Q: The target is a DUF1036 domain-containing protein from Myxococcaceae, possibly a single domain of it.

Target sequence: MTTRKLMMAVGALAGLGFAMPAHAWVQFCNGTSATIWTAYSWRQTSCATGWAKRGWWSLTPGQCKIVYGPAITNRYSYYFAEGGGRTWSGPYYTCTPYAAFNLCDHQCFSPSRNLGYRQLDTGSYTNYTLTLRP

Starting minibinder: DDREDYEQGLILRILIYVEEGRIIEMTKEQIRAIIKHSKNPAYREWLAKLLAALEAGDEEAAREAVKKLRELIAAARQ

Modelled complex:
Amino acid sequence: MTTRKLMMAVGALAGLGFAMPAHAWVQFCNGTSATIWTAYSWRQTSCATGWAKRGWWSLTPGQCKIVYGPAITNRYSYYFAEGGGRTWSGPYYTCTPYAAFNLCDHQCFSPSRNLGYRQLDTGSYTNYTLTLRP
Amino acid sequence: DDREDYEQGLILRILIYVEEGRIIEMTKEQIRAIIKHSKNPAYREWLAKLLAALEAGDEEAAREAVKKLRELIAAARQ
Repeated sequence: MTTRKLMMAVGALAGLGFAMPAHAWVQFCNGTSATIWTAYSWRQTSCATGWAKRGWWSLTPGQCKIVYGPAITNRYSYYFAEGGGRTWSGPYYTCTPYAAFNLCDHQCFSPSRNLGYRQLDTGSYTNYTLTLRP
Repeated sequence: DDREDYEQGLILRILIYVEEGRIIEMTKEQIRAIIKHSKNPAYREWLAKLLAALEAGDEEAAREAVKKLRELIAAARQ
């Protein structure tokens, strides 16, 4: 019991002996009337290119999900979303599997699409919610 | 704190594929997209040279462009 508080602080973020007062996270919310699917790319130094990618989070209308939970978030990260005849895209193209994935960005497994991701600027916020609107 | 750039990461992925001999049409599409969007003239120049080398099957020119792009990215990251 006595040491578990410190380990809990590291495990969700626990392990090095202190609790952080807040964690950076990124949450996506569906501001549309149709189900959408989202993919997210973040800085991950253990990956060969320095970037990771993960998808798919399905969001029914009004639903929110946390897509990034670790304590450290770059100011800039990248996303793609689609559903209800809409896309949320940008000029940063990477291989994106049709099936659910959690990969380093250099990985490209078949079948995949070449999808254009959009920059997300979280500024200096420790928590950020992106609402995808029509 | 954004010295590590997503565009550089996208370029590095392309370079890994060229070095591994895993060029696919998606790879060339990604090169064209960076050439169109990048604000870095050196990246545009050397990616254009890389793309031309890949389309011509010129392995030596492709290796030269890969080496130069890796040098440019390494210098930017210091």

A: All structures and effects on binding here are a model's predictions, not measurements.

Q: What does Q30Y/A33E do to the binder?

A: Predicted binding is sharply reduced. In the parent, both residues sit on helix 2 against target Y93, and Q30 also hydrogen-bonds to target N114. The candidate has no reliable placement. Larger side chains may crowd this patch, though either substitution could be responsible.

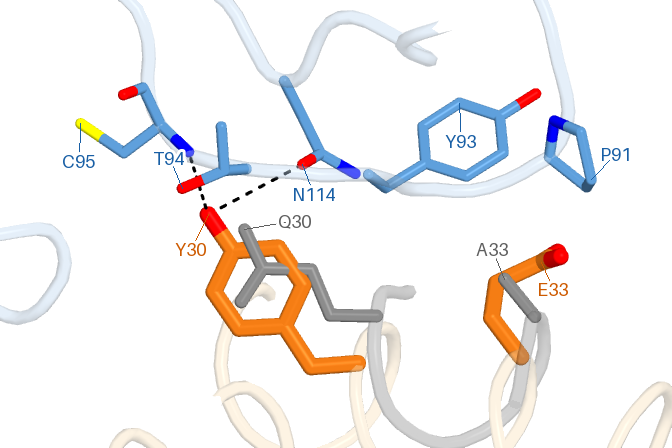
Q30Y/A33E near target Y93 and N114, with old side chains gray, new ones orange and target residues blue. Here and below, any dashes link polar atoms that lie close in one sampled model; the text goes by what most predictions agree on, which may be fewer bonds.

Q: And A33G alone?

A: It brings a large predicted loss. Glycine gives up alanine's contact with target Y93, and binder M26 loses target R113. The methyl group probably fits snugly against the ring, and glycine may also loosen the helix.

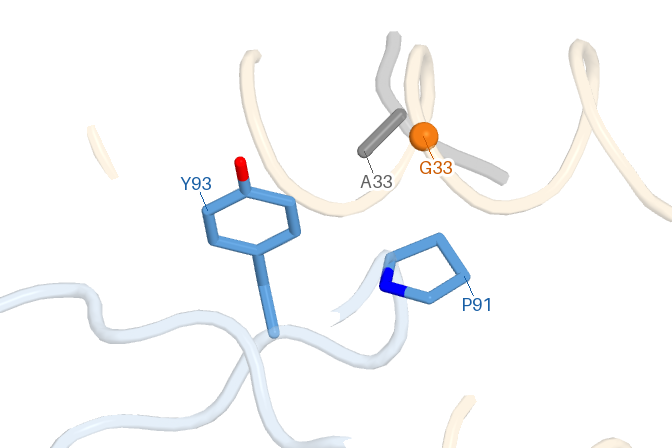
A33G beside target P91 and Y93.

Q: What about serine at both positions, Q30S/A33S?

A: The modelled interface deteriorates. Binder S30 still hydrogen-bonds to target N114 but lacks glutamine's packing, while S33 keeps touching target Y93 and bonds to the P91 backbone. Binder R22 gains a hydrogen bond to the target's C108 backbone, and E29 loses its bond to N114. The new bonds apparently cannot replace what is lost.

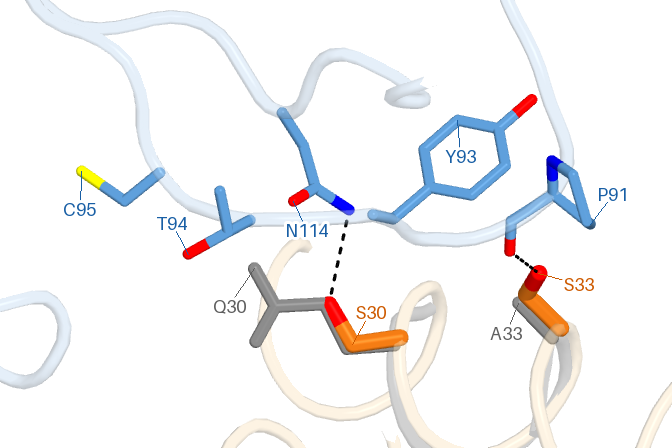
Q30S/A33S near target P91, Y93 and N114.

Q: How does D2S fare?

A: Predicted binding is essentially unchanged, so the parent stays. D2, in the binder's opening loop, rests on target Y76, whereas serine makes no lasting contact. That touch seems dispensable.

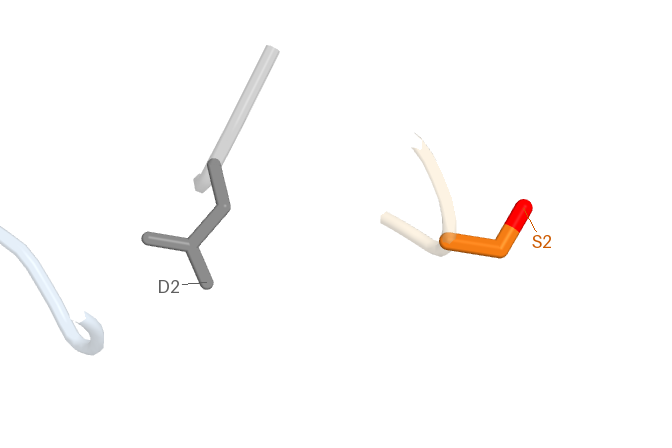
D2S, with the old binder laid onto the new pose.

Q: What happens with L12F/Q30A?

A: It is expected to reduce affinity greatly. The parent's L12, on helix 1, lies against target T49, and its Q30 engages target Y93 and N114. The candidate's position is uncertain. Removing the glutamine's packing and hydrogen bond is a plausible cause, but the phenylalanine may contribute.

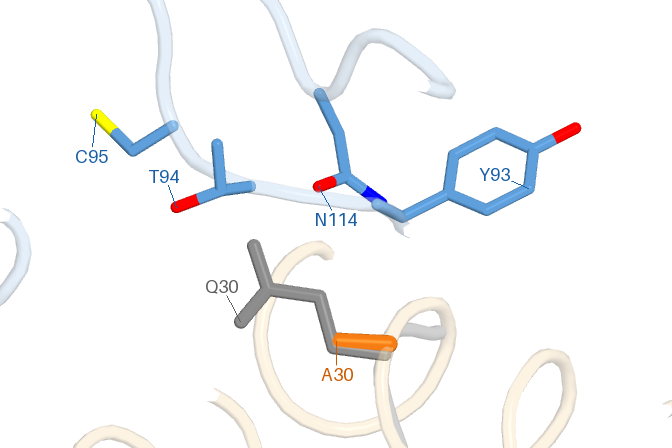
Q30A near target Y93 and N114.

Q: And R13A, on helix 1?

A: Predicted binding is improved, and this candidate becomes the parent. Arginine forms a salt bridge with target D105, hydrogen-bonds to T94 and the Y93 backbone, and lies against H106. Alanine keeps only the H106 contact. Binder M26 gains target S112, while Q30 stops packing against N114. These contacts do not explain the gain, though confining a long, charged side chain may cost more than its bonds repay.

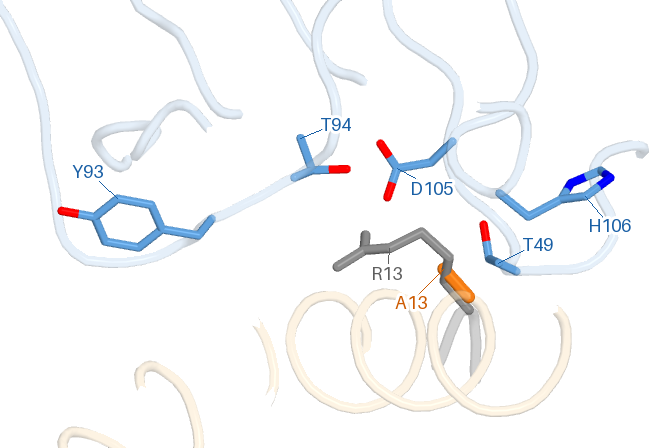
R13A near target T94, D105 and H106.

Q: What does L12Y/I16L do on that helix?

A: It is predicted to diminish binding. Binder Y12 keeps leucine's contact with target T49 and adds A48, while L16 touches target H106 as isoleucine does. The contacts show no clear cause, and touching more of the target is evidently not enough.

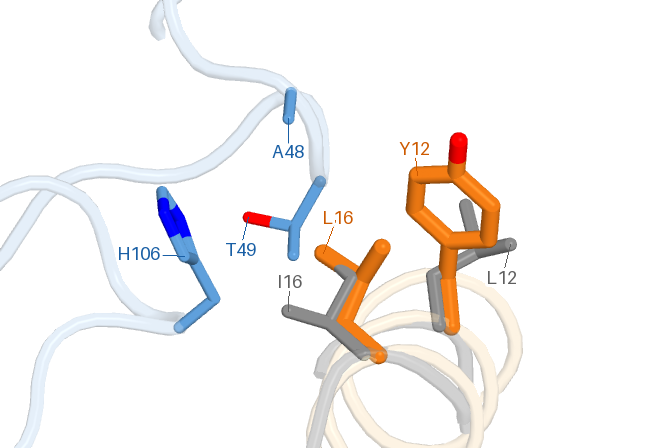
L12Y/I16L near target A48, T49 and H106.

Q: How about L15A/H37R?

A: The modelled interface improves, and both substitutions are carried forward. Binder position 15 has no lasting target contact either way, and R37 on helix 2 rests on target P91 as histidine does. Binder Q30 now packs against target Y93 and N114, although R77 comes near the like-charged target R43. Helix 2 may sit better, but neither substitution can be credited alone.

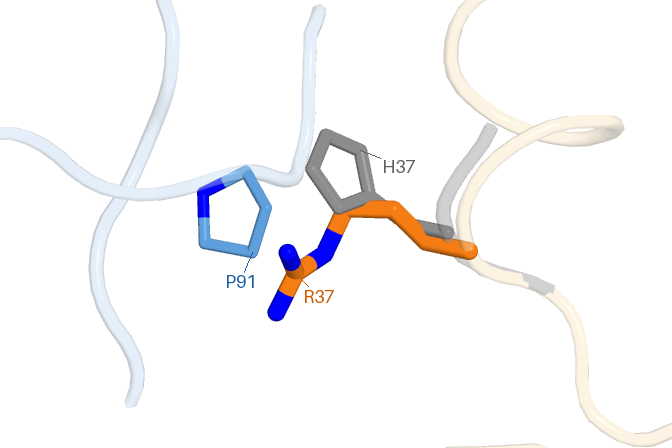
H37R beside target P91.

Q: What follows from reversing a charge with R3E?

A: Predicted binding drops steeply. The parent's R3, in the opening loop, lies against target Q119. Glutamate makes no stable contact, and the binder adopts a different pose, suggesting that arginine's reach or charge helps position it.

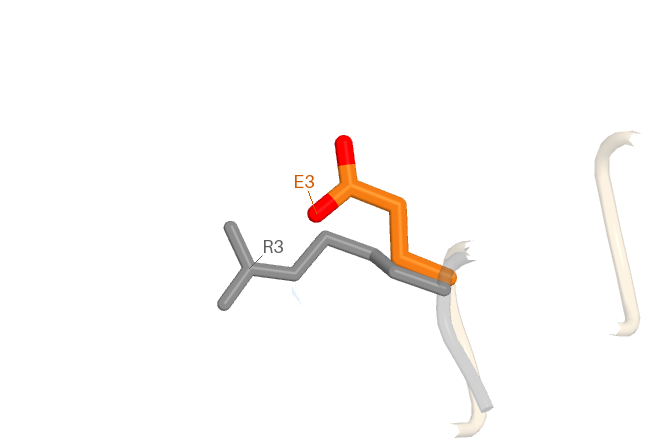
R3E, with the old binder laid onto the new pose.

Q: And Y6L/R22W?

A: The predicted loss is large, and no pose is trustworthy. In the parent, Y6 on helix 1 nestles among target S41, W51, Y78 and Y92, while loop residue R22 only grazes target H106 and C108. Leucine probably fills the aromatic pocket poorly, though the bulky tryptophan could also interfere.

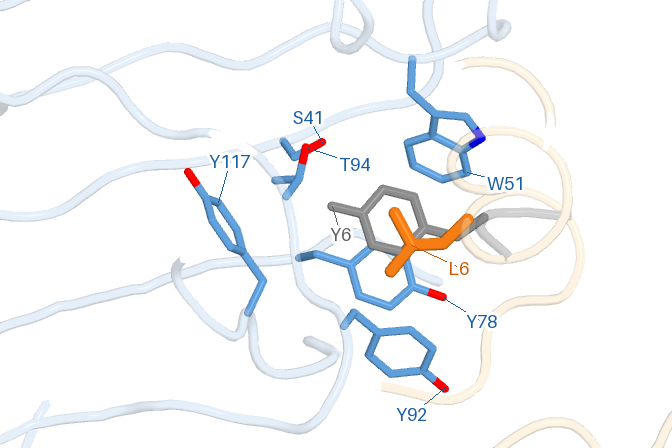
Y6L among target S41, W51, Y78 and Y92, with the candidate laid onto the parent's pose.

Q: What about D2Y/Q30R?

A: This pair is predicted to diminish binding severely. The parent's D2 touches target Y76 and its Q30 engages target Y93 and N114, but the candidate cannot be placed with confidence. Every candidate so far that replaces Q30 fares worse, which casts suspicion on the arginine, although none changes that position alone.

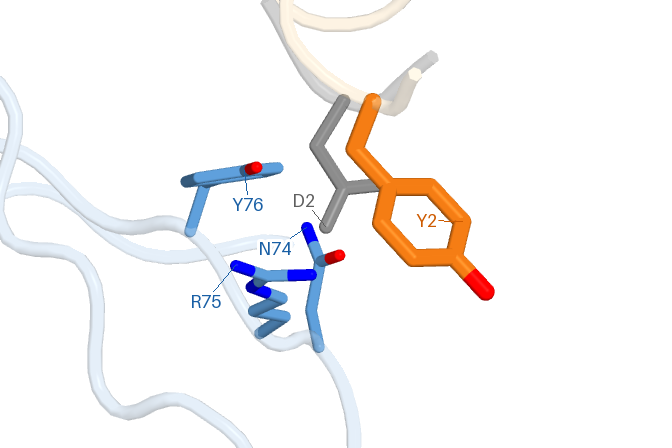
D2Y near target N74, R75 and Y76.

Q: How does Q8L/A52E fare?

A: It is expected to enhance affinity, making it the new parent. Neither binder position, on helices 1 and 3, has a steady target contact before or after. Binder D2 loses target Y76, and D5 loses a backbone hydrogen bond to target W51. The contacts leave the gain unexplained, so an effect on the binder's own fold is only a guess.

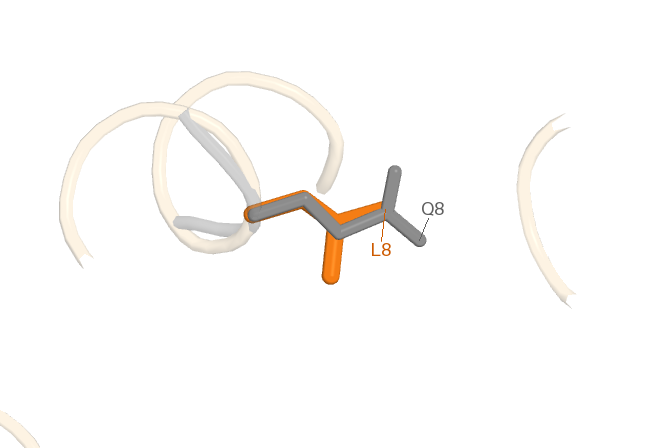
Q8L, with no target residue close enough to draw.

Q: And R3Y/R77H?

A: The modelled interface deteriorates badly, leaving no dependable pose. The parent's R3 rests on target Y76 and makes a backbone hydrogen bond with Q119. Its R77, on helix 4, bonds to the target's T49 backbone despite the nearby positive R43. Losing either arginine could matter, and R3E already points to position 3.

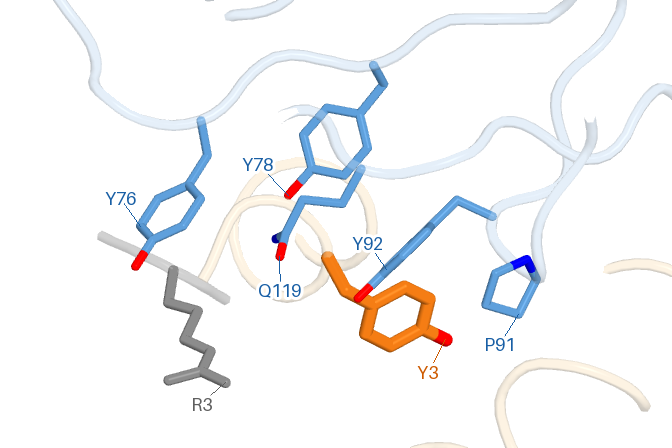
R3Y near target Y76 and Q119, with the candidate laid onto the parent's pose.

Q: What does E29S do on helix 2?

A: Predicted binding is greatly reduced. Serine hydrogen-bonds to target N114 as glutamate does, and binder D5 regains its backbone bond to target W51, so the contacts offer no explanation. Glutamate's charge or greater preference for helices may matter.

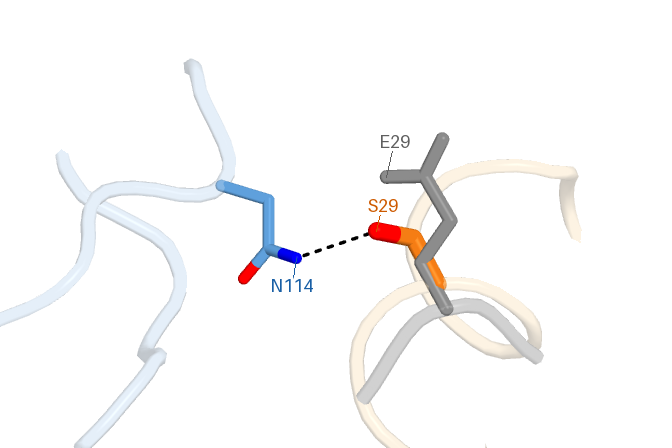
E29S beside target N114.

Q: What happens with L10Y/R37K?

A: It gives a large predicted loss, with the binder's placement uncertain. In the parent, L10 on helix 1 and R37 both lie against target Y92, and R37 also touches P91. Tyrosine may be too big here, or lysine may cover less of the surface than arginine's flat tip.

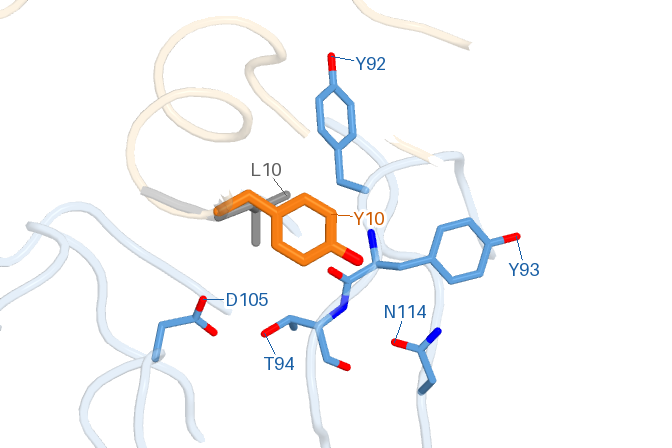
L10Y near target Y92 and T94, with the candidate laid onto the parent's pose.

Q: And I16Q/M26T?

A: It is expected to reduce affinity sharply, and no convincing pose emerges. The parent's I16 touches target H106, while M26 on helix 2 stretches across target C95, S112, R113 and N114. Polar glutamine and short, branched threonine probably give up nonpolar packing, though their effects cannot be separated.

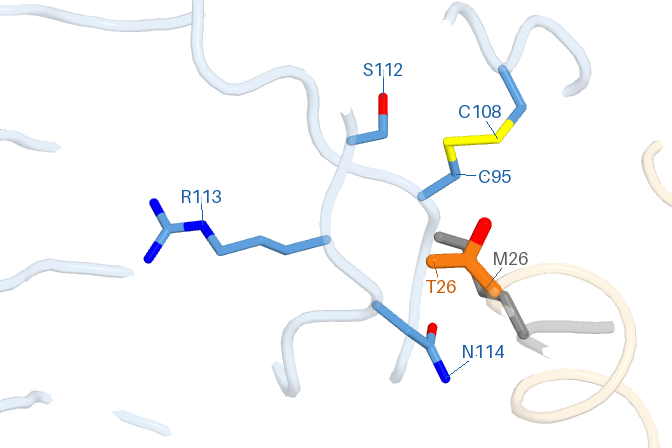
M26T near target C95, S112, R113 and N114.

Q: Which design comes out best overall?

A: The one carrying Q8L/R13A/L15A/H37R/A52E. Its predicted binding is much improved over the start, and its interface is confidently modelled.

Final sequence: DDREDYELGLILAIAIYVEEGRIIEMTKEQIRAIIKRSKNPAYREWLAKLLEALEAGDEEAAREAVKKLRELIAAARQ

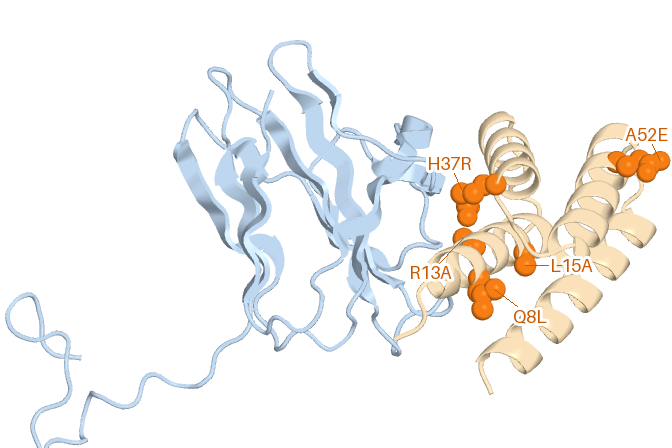
The final complex, with the target pale blue, the binder pale orange and side chains that differ from the start as orange spheres.

Q: What does this target want from a binder?

A: The predictions favor close, largely nonpolar packing from two helices. On helix 1, that means aromatic Y6 in the pocket around target W51, Y78 and Y92, leucines at 10 and 12 against target Y92 and T49, and A13, I16 and Y17 against target H106. On helix 2, it means long, flexible M26 by target C95 and R113, E29 and Q30 hydrogen-bonding to target N114, small A33 on target Y93, and R37 over target P91 and Y92. In the opening loop, arginine is favored at 3, while position 2 tolerates serine.

Single substitutions give the clearest guidance: the predictions favor alanine over arginine at binder position 13, and disfavor glycine at 33, glutamate at 3 and serine at 29. Paired substitutions suggest, less firmly, avoiding aromatics at 10 and 12 and leaving Y6, M26 and Q30 in place. Extra contacts or hydrogen bonds do not by themselves improve predicted binding.